# Substitutions in an antibody Fv against a BrnT family toxin

The target was a bacterial BrnT family toxin: MALRFEWDEAKAAFNLAKHGVDFVEAQTVFGDSQSITIFDEHHSDEEDRFIDIGLSLFGRLLVVVYTERDDHIRIISCRPALLSEQAAYERHDT

The starting Fv, numbered sequentially along each chain: VH: EVQLVQSGAEVKKPGSSVKVSCKASGGSFSRRVYSWVRQAPGQGLEWMGGILPLVDFLNYAQKFQGRVTITADESTSTAYMELSSLRSEDTAVYYCARQGPISPGNLDSWGQGTLVTVSS VL: NFMLTQPHSVSESPGKTVTISCTRSSGSIDSFFLYWYQQRPGSAPTTVIYRGDKRPSGVPDRFSGSIDSSSNSASLTISGLKTEDEADYYCQSHDSSGGAMVFGGGTKLTVL

A model of the two together, with the target as the first chain:
């Protein structure tokens, strides 16, 4: 069964302009079986917020911030990974 | 070990359509990208599009937009590519290829190829 | 859209070293991972380098990959050339707009 995604289109446009990553690419990170998921305690007061570090189908490593809704994943932001995050991913992917 | 087995060669007339199948074994079908890449005689590799069933992601090369349809059937672990309005320049070997878990974003498993000949 | 430009052909003698270049026409080559494929006549391509410089299991260590950010290019280097290395070689990366997969034009390696 396919995962379902949602997002704010204005935030998606802003994210693309700022980081060069659209949310259509960001959703492909959820197909990376080697991704790292981190609970974002600082931003989880109203609903749980998560951070995934993983490879997109476009052949780059992304950091995707999202929340889980009942039957959807809501993408909040995404950006290319920093060198330190790439190093963490490579260590995890041993 | 991953195997991709494609349907057999076809001879088609201009203006018709062809649908090539790619049956996958090994690993999770829905968590892998299936891409279609063609190669005309004596020419290089040309990406046509790809599908990631897990997230309902589908992407087509602009050149083929409107003529290509890529689908996947999870119950049979089979990906399909259909190319319509065939022309003689569509004569090529059509490969399916799969992204592997070790190197995401890379096509590390390839089918044997399906020759499609378009002739009047 | 961008192009990956490769020399049309290269040749070298058995036992020697050859380098095949792959230059990205626009956008940084560092922004998206680069891959190399080998294709022998009548066969499907196989990966020889992934994510710029890594070898899949089973690929001999005489194959190596590198990225040169200053020239916006990648290189595939094959040392200790063998006659079985005679093949077509393709580099591959992705477009930032739309995520299209792009192959280089291919390089025919002849081992004389």
């Amino acid at each position: 069964m396919a995962l379902r995604f949602e997002w704010d289109e204005a935030k998606a446009a802003f994210n693309l302009a700022k980081h060069g990553v659209d949310f259509v690419e960001a959703q492909t990170v959820f197909g990376d079986s080697q991704s790292i998921t981190i609970f974002d305690e600082h931003h989880s007061d109203e609903e749980d917020r998560f951070i995934d570090i993983g490879l997109s189908l476009f052949g780059r490593l992304l950091v995707v911030v999202y929340t889980e809704r009942d039957d959807h994943i809501r993408i909040i932001s995404c950006r290319p990974a920093l060198l330190s995050e790439q190093a963490a991913y490579e260590r995890h992917d041993t | 070990e991953v195997q991709l087995v494609q349907s057999g060669a076809e001879v088609k007339k201009p203006g018709s359509s062809v649908k090539v199948s790619c049956k996958a074994s090994g690993g999770s079908f829905s968590r892998r990208v299936y891409s279609w890449v063609r190669q005309a005689p004596g020419q290089g590799l040309e990406w046509m599009g790809g599908i990631l069933p897990l997230v309902d992601f589908l992407n087509y090369a602009q050149k083929f937009q409107g003529r290509v349809t890529i689908t996947a059937d999870e119950s049979t672990s089979t990906a399909y590519m259909e190319l319509s309005s065939l022309r003689s320049e569509d004569t090529a070997v059509y490969y399916c290829a799969r992204q592997g878990p070790i190197s995401p974003g890379n096509l590390d498993s390839w089918g044997q190829g399906t020759l499609v000949t378009v002739s009047s | 859209n961008f192009m990956l430009t490769q020399p049309h052909s290269v040749s070298e003698s058995p036992g020697k070293t050859v380098t095949i270049s792959c230059t990205r026409s626009s956008g940084s080559i560092d922004s998206f991972f680069l891959y190399w494929y080998q294709q022998r006549p009548g066969s499907a391509p196989t990966t020889v380098i992934y994510r710029g410089d890594k070898r899949p299991s089973g690929v001999p260590d005489r194959f190596s990959g590198s990225i040169d950010s200053s020239s916006n290019s990648a290189s595939l280097t094959i040392s200790g050339l063998k006659t079985e290395d005679e093949a077509d070689y393709y580099c591959q990366s992705h477009d930032s707009s739309g995520g299209a997969m792009v192959f280089g034009g291919g390089t025919k390696l002849t081992v004389l």

All structures and outcomes here were predicted by a model, and none was tested experimentally.

## Light-chain G98N

The first mutant put asparagine in place of light-chain G98, a CDR-L3 residue that only grazed target F58. Predicted affinity was essentially unchanged, and the starting design remained the incumbent, the best design so far. The asparagine made the same marginal contact, so the added amide apparently found nothing useful to do.

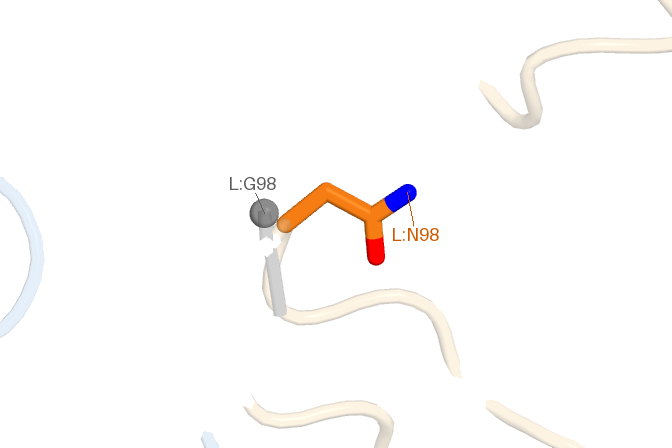
Light-chain G98N, with the old residue in gray and the new in orange; target residues, blue in close-ups, are too distant to be drawn here. Each close-up shows one of several predicted models, with close polar atoms joined by dashes; only those that persist from model to model count as bonds in the text.

## Heavy-chain L54Y and G105N with light-chain G98N

Light-chain G98N was next combined with heavy-chain L54Y and G105N. In CDR-H2, L54 had packed against target L3 and shared a backbone hydrogen bond with it, while G105 in CDR-H3 had brushed target S56 and L57. Predicted affinity rose, and all three substitutions entered the incumbent.

Heavy-chain Y54 kept both interactions and also reached target F30, as the neighboring heavy-chain V55 shifted from target L3 to F30. Heavy-chain N105 hydrogen-bonded to the backbone of target S56 and L57 and lay against G59. Added aromatic packing and new hydrogen bonds were both plausible contributors, but this mutant could not separate them.

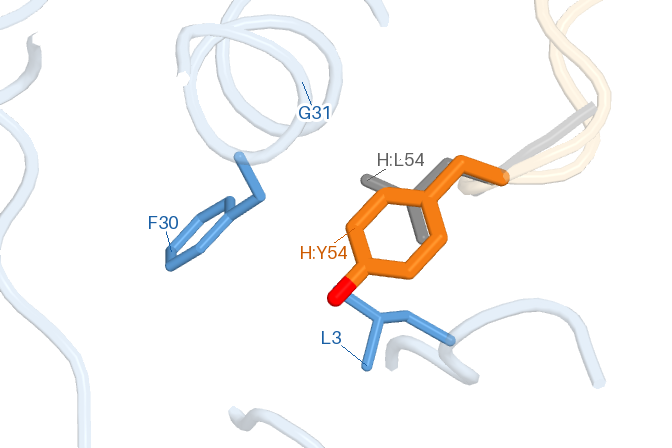
Heavy-chain L54Y with target L3, F30 and G31.

## Light-chain F32T

Light-chain F32 in CDR-L1, which rested against target F58 and R60, became threonine. The mutant came out far ahead in the prediction and became the incumbent. T32 packed against target G59 instead, while light-chain H94 gained contact with target G59 and light-chain S96 with target R60. Removing the bulky ring may have let both light-chain loops settle more closely around this stretch.

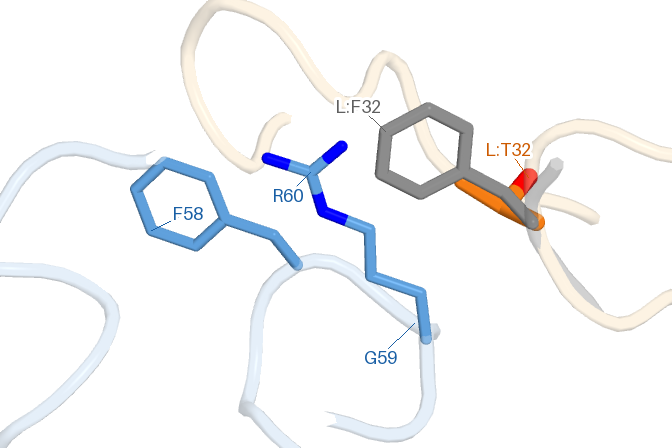
Light-chain F32T with target F58, G59 and R60.

## Heavy-chain S103D

Aspartate replaced heavy-chain S103, a CDR-H3 residue without a consistent target contact. The substitution was expected to enhance affinity and was carried forward. D103 packed against target L55, but a carboxylate is an unlikely partner for leucine and no salt bridge appeared, so the contact explained little. An effect on loop shape was possible.

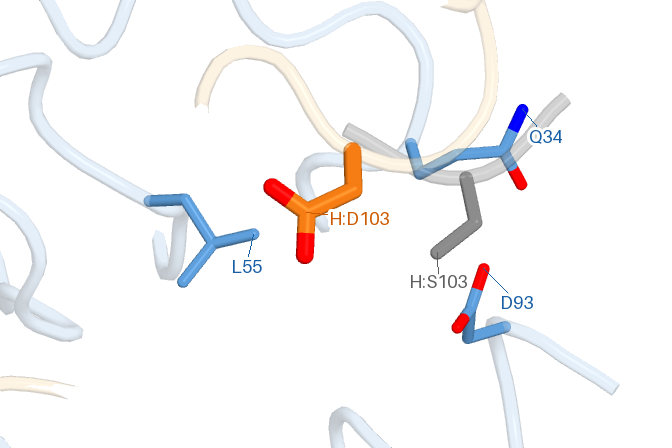
Heavy-chain S103D with target Q34, L55 and D93.

## Heavy-chain N105G

Heavy-chain N105, hydrogen-bonded in the incumbent to the backbone of target S56, was returned to glycine. Predicted affinity fell sharply, and N105 stayed. Glycine made no lasting contact, and three other heavy-chain interactions disappeared: the backbone hydrogen bonds from V55 to target Q27 and from P101 to target S33, and the packing of D103 against target L55. This reversal isolated the asparagine's value, which probably lay in anchoring a loop that glycine left more flexible.

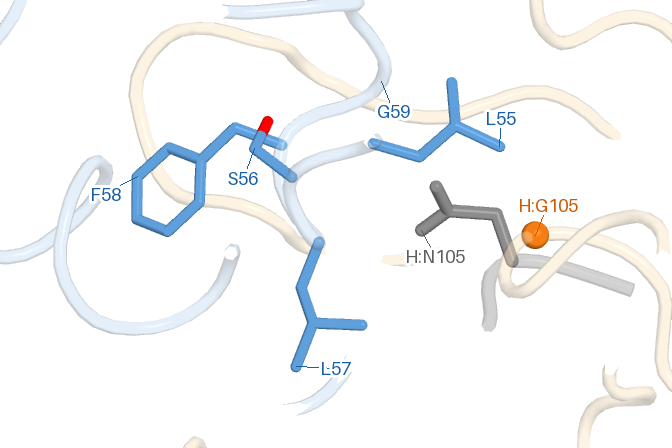
Heavy-chain N105G with target L55, S56, L57, F58 and G59.

## Light-chain S96Q

Light-chain S96 in CDR-L3, which lay against target R60, was lengthened to glutamine. The mutant came out about level in the prediction and was not adopted. Q96 kept the packing and added a hydrogen bond to target R60, while heavy-chain D103 lost its packing against target L55. The new bond may have done little more than replace bonds to water.

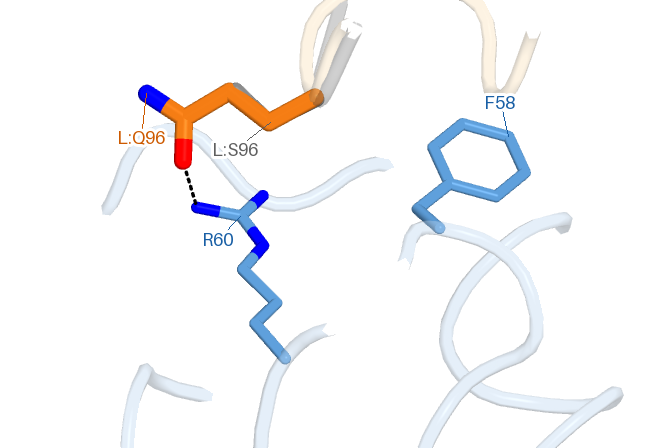
Light-chain S96Q with target F58 and R60.

## Heavy-chain Y54L and P101K with light-chain T32W

This mutant combined heavy-chain Y54L and P101K with light-chain T32W. Y54 had contacted target L3 and F30, P101 had made a backbone hydrogen bond to target S33, and T32 had packed against target G59. It came out far behind the incumbent in the prediction.

Both heavy-chain positions kept their backbone bonds, but heavy-chain L54 and V55 no longer packed against target F30. Light-chain W32 lay against target L55, L61, Y89 and E90. Its wider reach did not rescue the combination, although the loss could not be assigned to any one substitution.

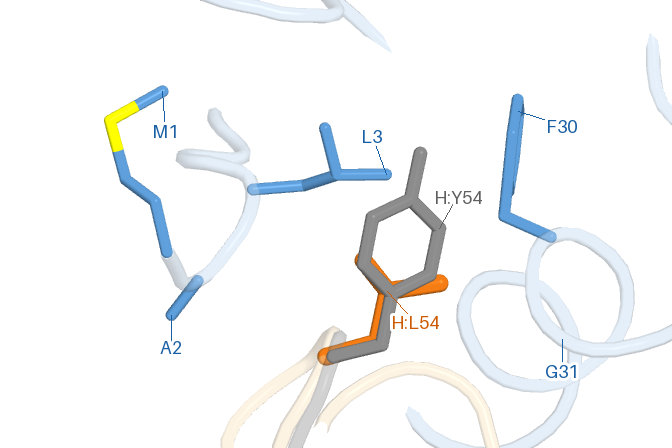
Heavy-chain Y54L with target M1, A2, L3, F30 and G31.

## Light-chain F33S

Serine replaced light-chain F33 in CDR-L1, which packed against target L55, R60 and Q86 and shared a backbone hydrogen bond with G59. The substitution was expected to reduce affinity greatly and was dropped. The Fv adopted a different pose, with S33 only skimming target R60. The ring had probably helped fix the orientation by covering a surface that a small polar residue could not.

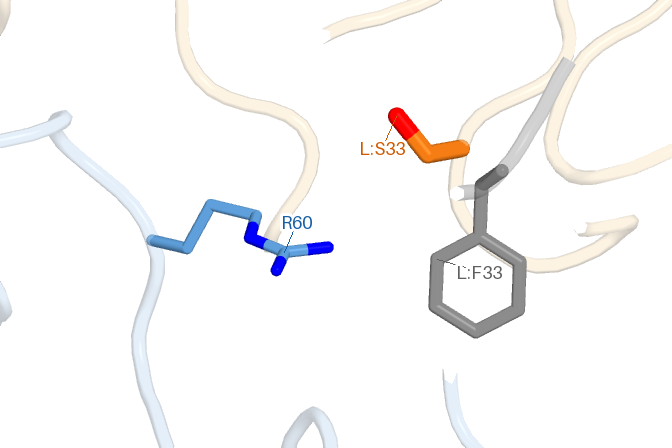
Light-chain F33S with target R60, the previous binder superimposed on the new pose.

## Light-chain R51G

Light-chain R51 in CDR-L2 formed salt bridges with target E90 and D93 and leaned on L55. With glycine in its place, predicted affinity fell steeply, so the incumbent stood. G51 had no stable contact with the target. The likely cost was the loss of a long, positively charged side chain able to reach two acidic residues on the target's last helix.

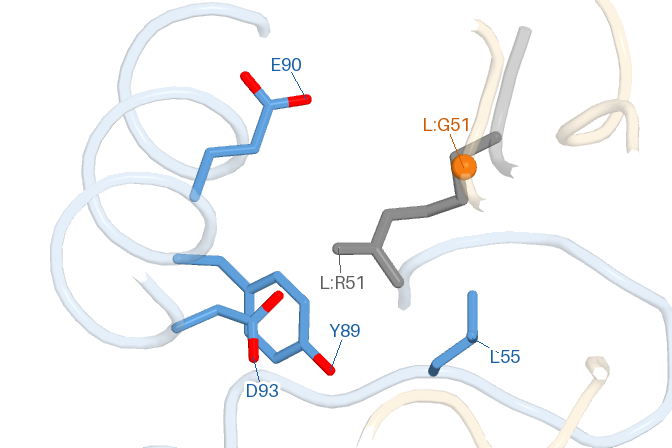
Light-chain R51G with target L55, Y89, E90 and D93.

## Light-chain H94P

Proline was introduced at light-chain H94, which packed against target F58 and G59 from CDR-L3. The mutant finished far behind in the prediction and was set aside. The Fv docked differently, leaving P94 against target A2. Proline both removed the imidazole ring and constrained the backbone, and either could have spoiled the original fit.

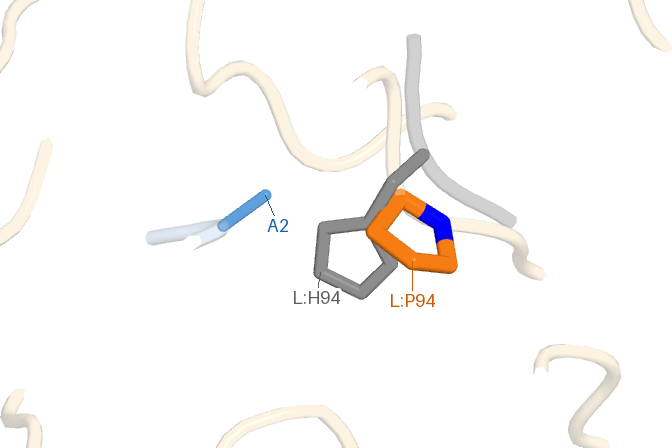
Light-chain H94P with target A2, the previous binder superimposed on the new pose.

## Light-chain S31A, S97Y and G99R

Three peripheral light-chain positions changed together through S31A, S97Y and G99R. S31 had made glancing contact with target R60, S97 with target F58, and G99 with target L57 and F58. Predicted affinity fell by a wide margin, and none was kept. The mutant could not be placed reliably on the target, so its contacts were unknown. Crowding from two large CDR-L3 side chains was one possible cause.

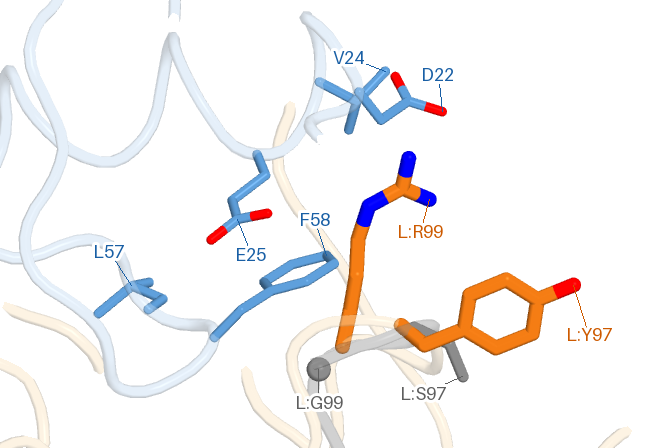
Light-chain G99R and S97Y, overlaid on the earlier design's pose, with target D22, V24, E25, L57 and F58.

## Heavy-chain I102E

Heavy-chain I102 in CDR-H3, in light contact with target Q34, Y89 and D93, became glutamate. This was expected to reduce affinity substantially, and the incumbent was retained. E102 still grazed target Q34 and D93, but heavy-chain V55 and D103 lost their packing against target F30 and L55, respectively, and light-chain F33 lost its backbone bond to target G59. Repulsion from target D93 may have unsettled the wider interface.

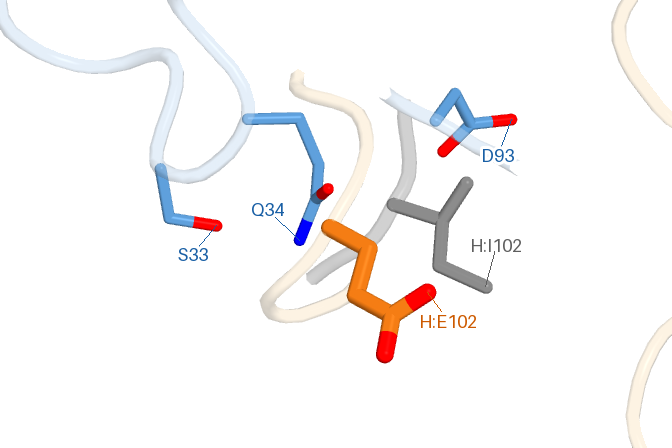
Heavy-chain I102E with target S33, Q34 and D93.

## Heavy-chain P53L

Leucine replaced heavy-chain P53, a CDR-H2 residue that scarcely reached target A2. Predicted affinity rose, making this mutant the incumbent. L53 was just as peripheral, while heavy-chain Y54 stopped packing against target F30 and heavy-chain D103 against target L55. The contacts did not explain the gain, though releasing proline's constraint might have suited the loop.

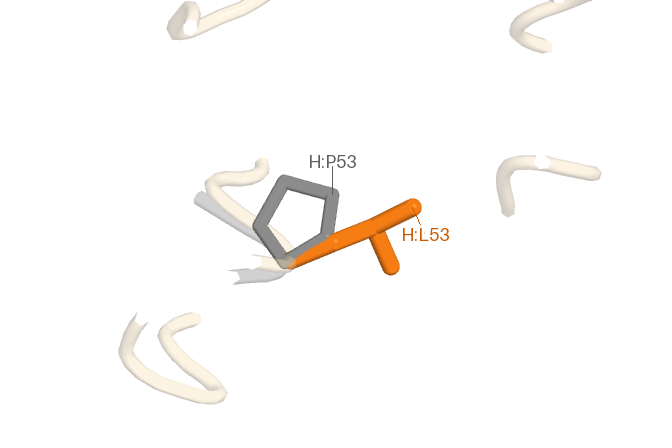
Heavy-chain P53L, with no target residue near enough to be drawn.

## Heavy-chain F57I

Heavy-chain F57 in CDR-H2 spanned target V24, T28, L57 and F58. Changing it to isoleucine left the mutant far behind in the prediction, and phenylalanine stayed.

I57 merely brushed target V24, Q27 and T28. Nearby, heavy-chain Y54 moved its packing from target L3 to F30 and G31, heavy-chain V55 lost its hold on target Q27 and F30, and heavy-chain R31 gained a hydrogen bond to the backbone of target M1. The shorter, branched side chain apparently could not fill the ring's place, despite being hydrophobic.

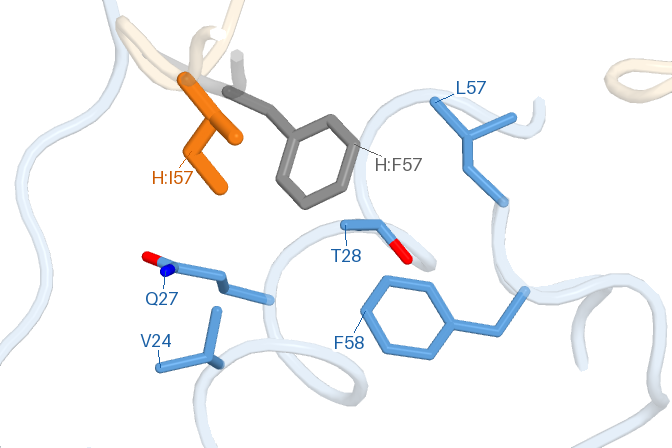
Heavy-chain F57I with target V24, Q27, T28, L57 and F58.

## Heavy-chain D103E

Heavy-chain D103, by now only just touching target L55, was extended to glutamate. Predicted affinity fell sharply, and aspartate was retained. E103 made the same slight contact, but packing was lost between heavy-chain P104 and target D32, heavy-chain N105 and target L57, and light-chain T32 and target G59. Since the charge was unchanged, the extra methylene probably disturbed the geometry of CDR-H3.

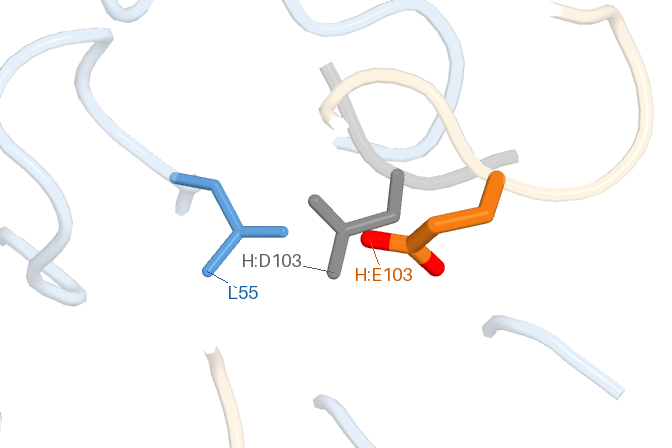
Heavy-chain D103E with target L55.

## Light-chain R51Y, H94Q and G99Y

This mutant carried light-chain R51Y, H94Q and G99Y. R51 had paired with target E90 and D93 and packed against L55, H94 had rested on target F58 and G59, and G99 had grazed target L57 and F58. The combination was expected to reduce affinity greatly and was not adopted. No dependable binding orientation emerged. Tyrosine could not have kept the salt bridges, but each substitution's share remained unresolved.

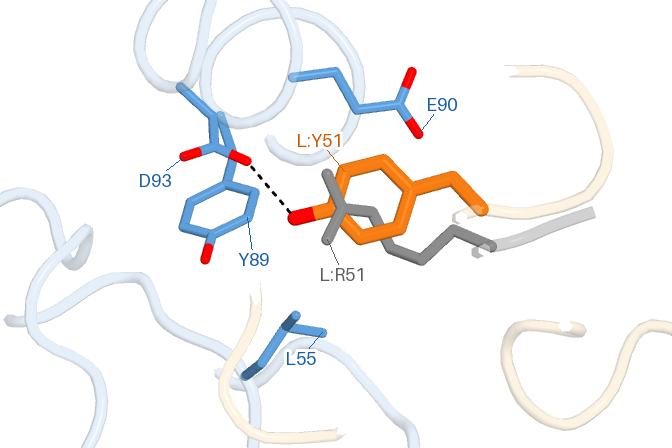
Light-chain R51Y with target L55, Y89, E90 and D93.

## Light-chain F33V

Valine was tried at light-chain F33, which still packed against target L55, R60 and Q86 and bonded to the backbone of G59. The mutant came out behind in the prediction, leaving the incumbent in place. V33 kept the backbone bond but packed only against target G59, and light-chain R51 lost its packing against target L55. Valine seemed to preserve more of the interface than serine had, while still lacking the ring's reach.

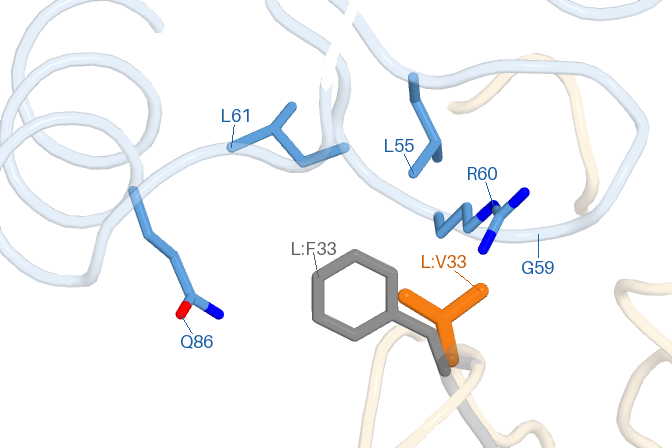
Light-chain F33V with target L55, G59, R60, L61 and Q86.

## Heavy-chain D56T, P101T and D103V

Heavy-chain D56T, P101T and D103V were made together. D56 in CDR-H2 had lightly touched target Q27, P101 had made a backbone hydrogen bond to target S33, and D103 had skimmed target L55. Predicted affinity fell far below the incumbent's, and all three were dropped.

Heavy-chain T56 gained a backbone hydrogen bond to target Q27, and light-chain F33 gained packing against target G59. However, heavy-chain T101 and V103 made no persistent contacts, while heavy-chain P104 disengaged from target D32 and heavy-chain N105 from target S56 and L57. A disturbed CDR-H3 was the likely explanation, with no single substitution shown to be responsible.

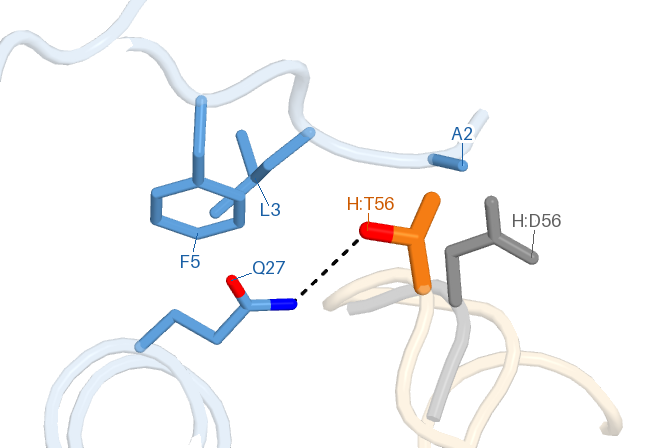
Heavy-chain D56T with target A2, L3, F5 and Q27.

## The final design and what the predictions favored

The best design carried heavy-chain P53L, L54Y, S103D and G105N with light-chain F32T and G98N, and it came out far ahead of the start in the prediction.

Its sequence: VH: EVQLVQSGAEVKKPGSSVKVSCKASGGSFSRRVYSWVRQAPGQGLEWMGGILLYVDFLNYAQKFQGRVTITADESTSTAYMELSSLRSEDTAVYYCARQGPIDPNNLDSWGQGTLVTVSS VL: NFMLTQPHSVSESPGKTVTISCTRSSGSIDSTFLYWYQQRPGSAPTTVIYRGDKRPSGVPDRFSGSIDSSSNSASLTISGLKTEDEADYYCQSHDSSNGAMVFGGGTKLTVL

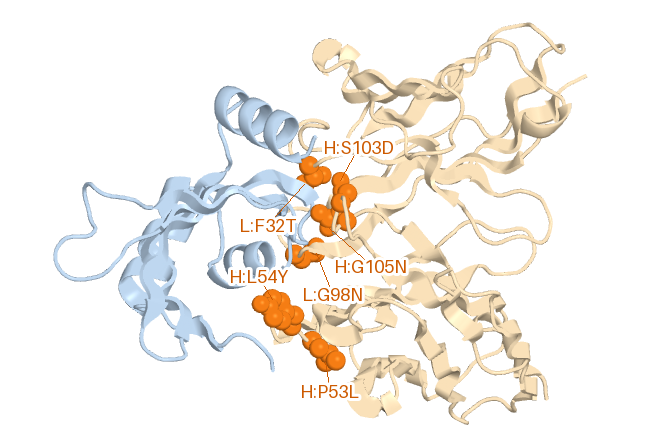
The final complex, with the target in pale blue, the binder in pale orange and side chains that differ from the start as orange spheres.

The confidently modelled interface centered on target L55 to R60. The predictions favored aromatic rings at heavy-chain F57, against target V24, T28, L57 and F58, and at light-chain F33, against target L55, R60 and Q86. They also favored keeping light-chain H94 over target F58 and G59, and a small residue such as threonine at light-chain position 32. Hydrophobic heavy-chain V33, L52 and V55 added packing but were never varied, and heavy-chain position 54 bonded to the backbone of target L3 as either leucine or tyrosine.

Among polar residues, the predictions favored heavy-chain N105 for its bond to the backbone of target S56, and positively charged light-chain R51 opposite target E90 and D93, with light-chain K54 also pairing with target E90. Aspartate at heavy-chain position 103 and leucine at heavy-chain position 53 were preferred despite little direct contact, perhaps for their effects on loop shape.

The predictions argued against shrinking either key phenylalanine, or placing glycine at heavy-chain 105 or light-chain 51, proline at light-chain 94, or glutamate at heavy-chain 102 or 103. Large residues at light-chain 97 and 99 also looked unfavorable, although they were tried only in combinations.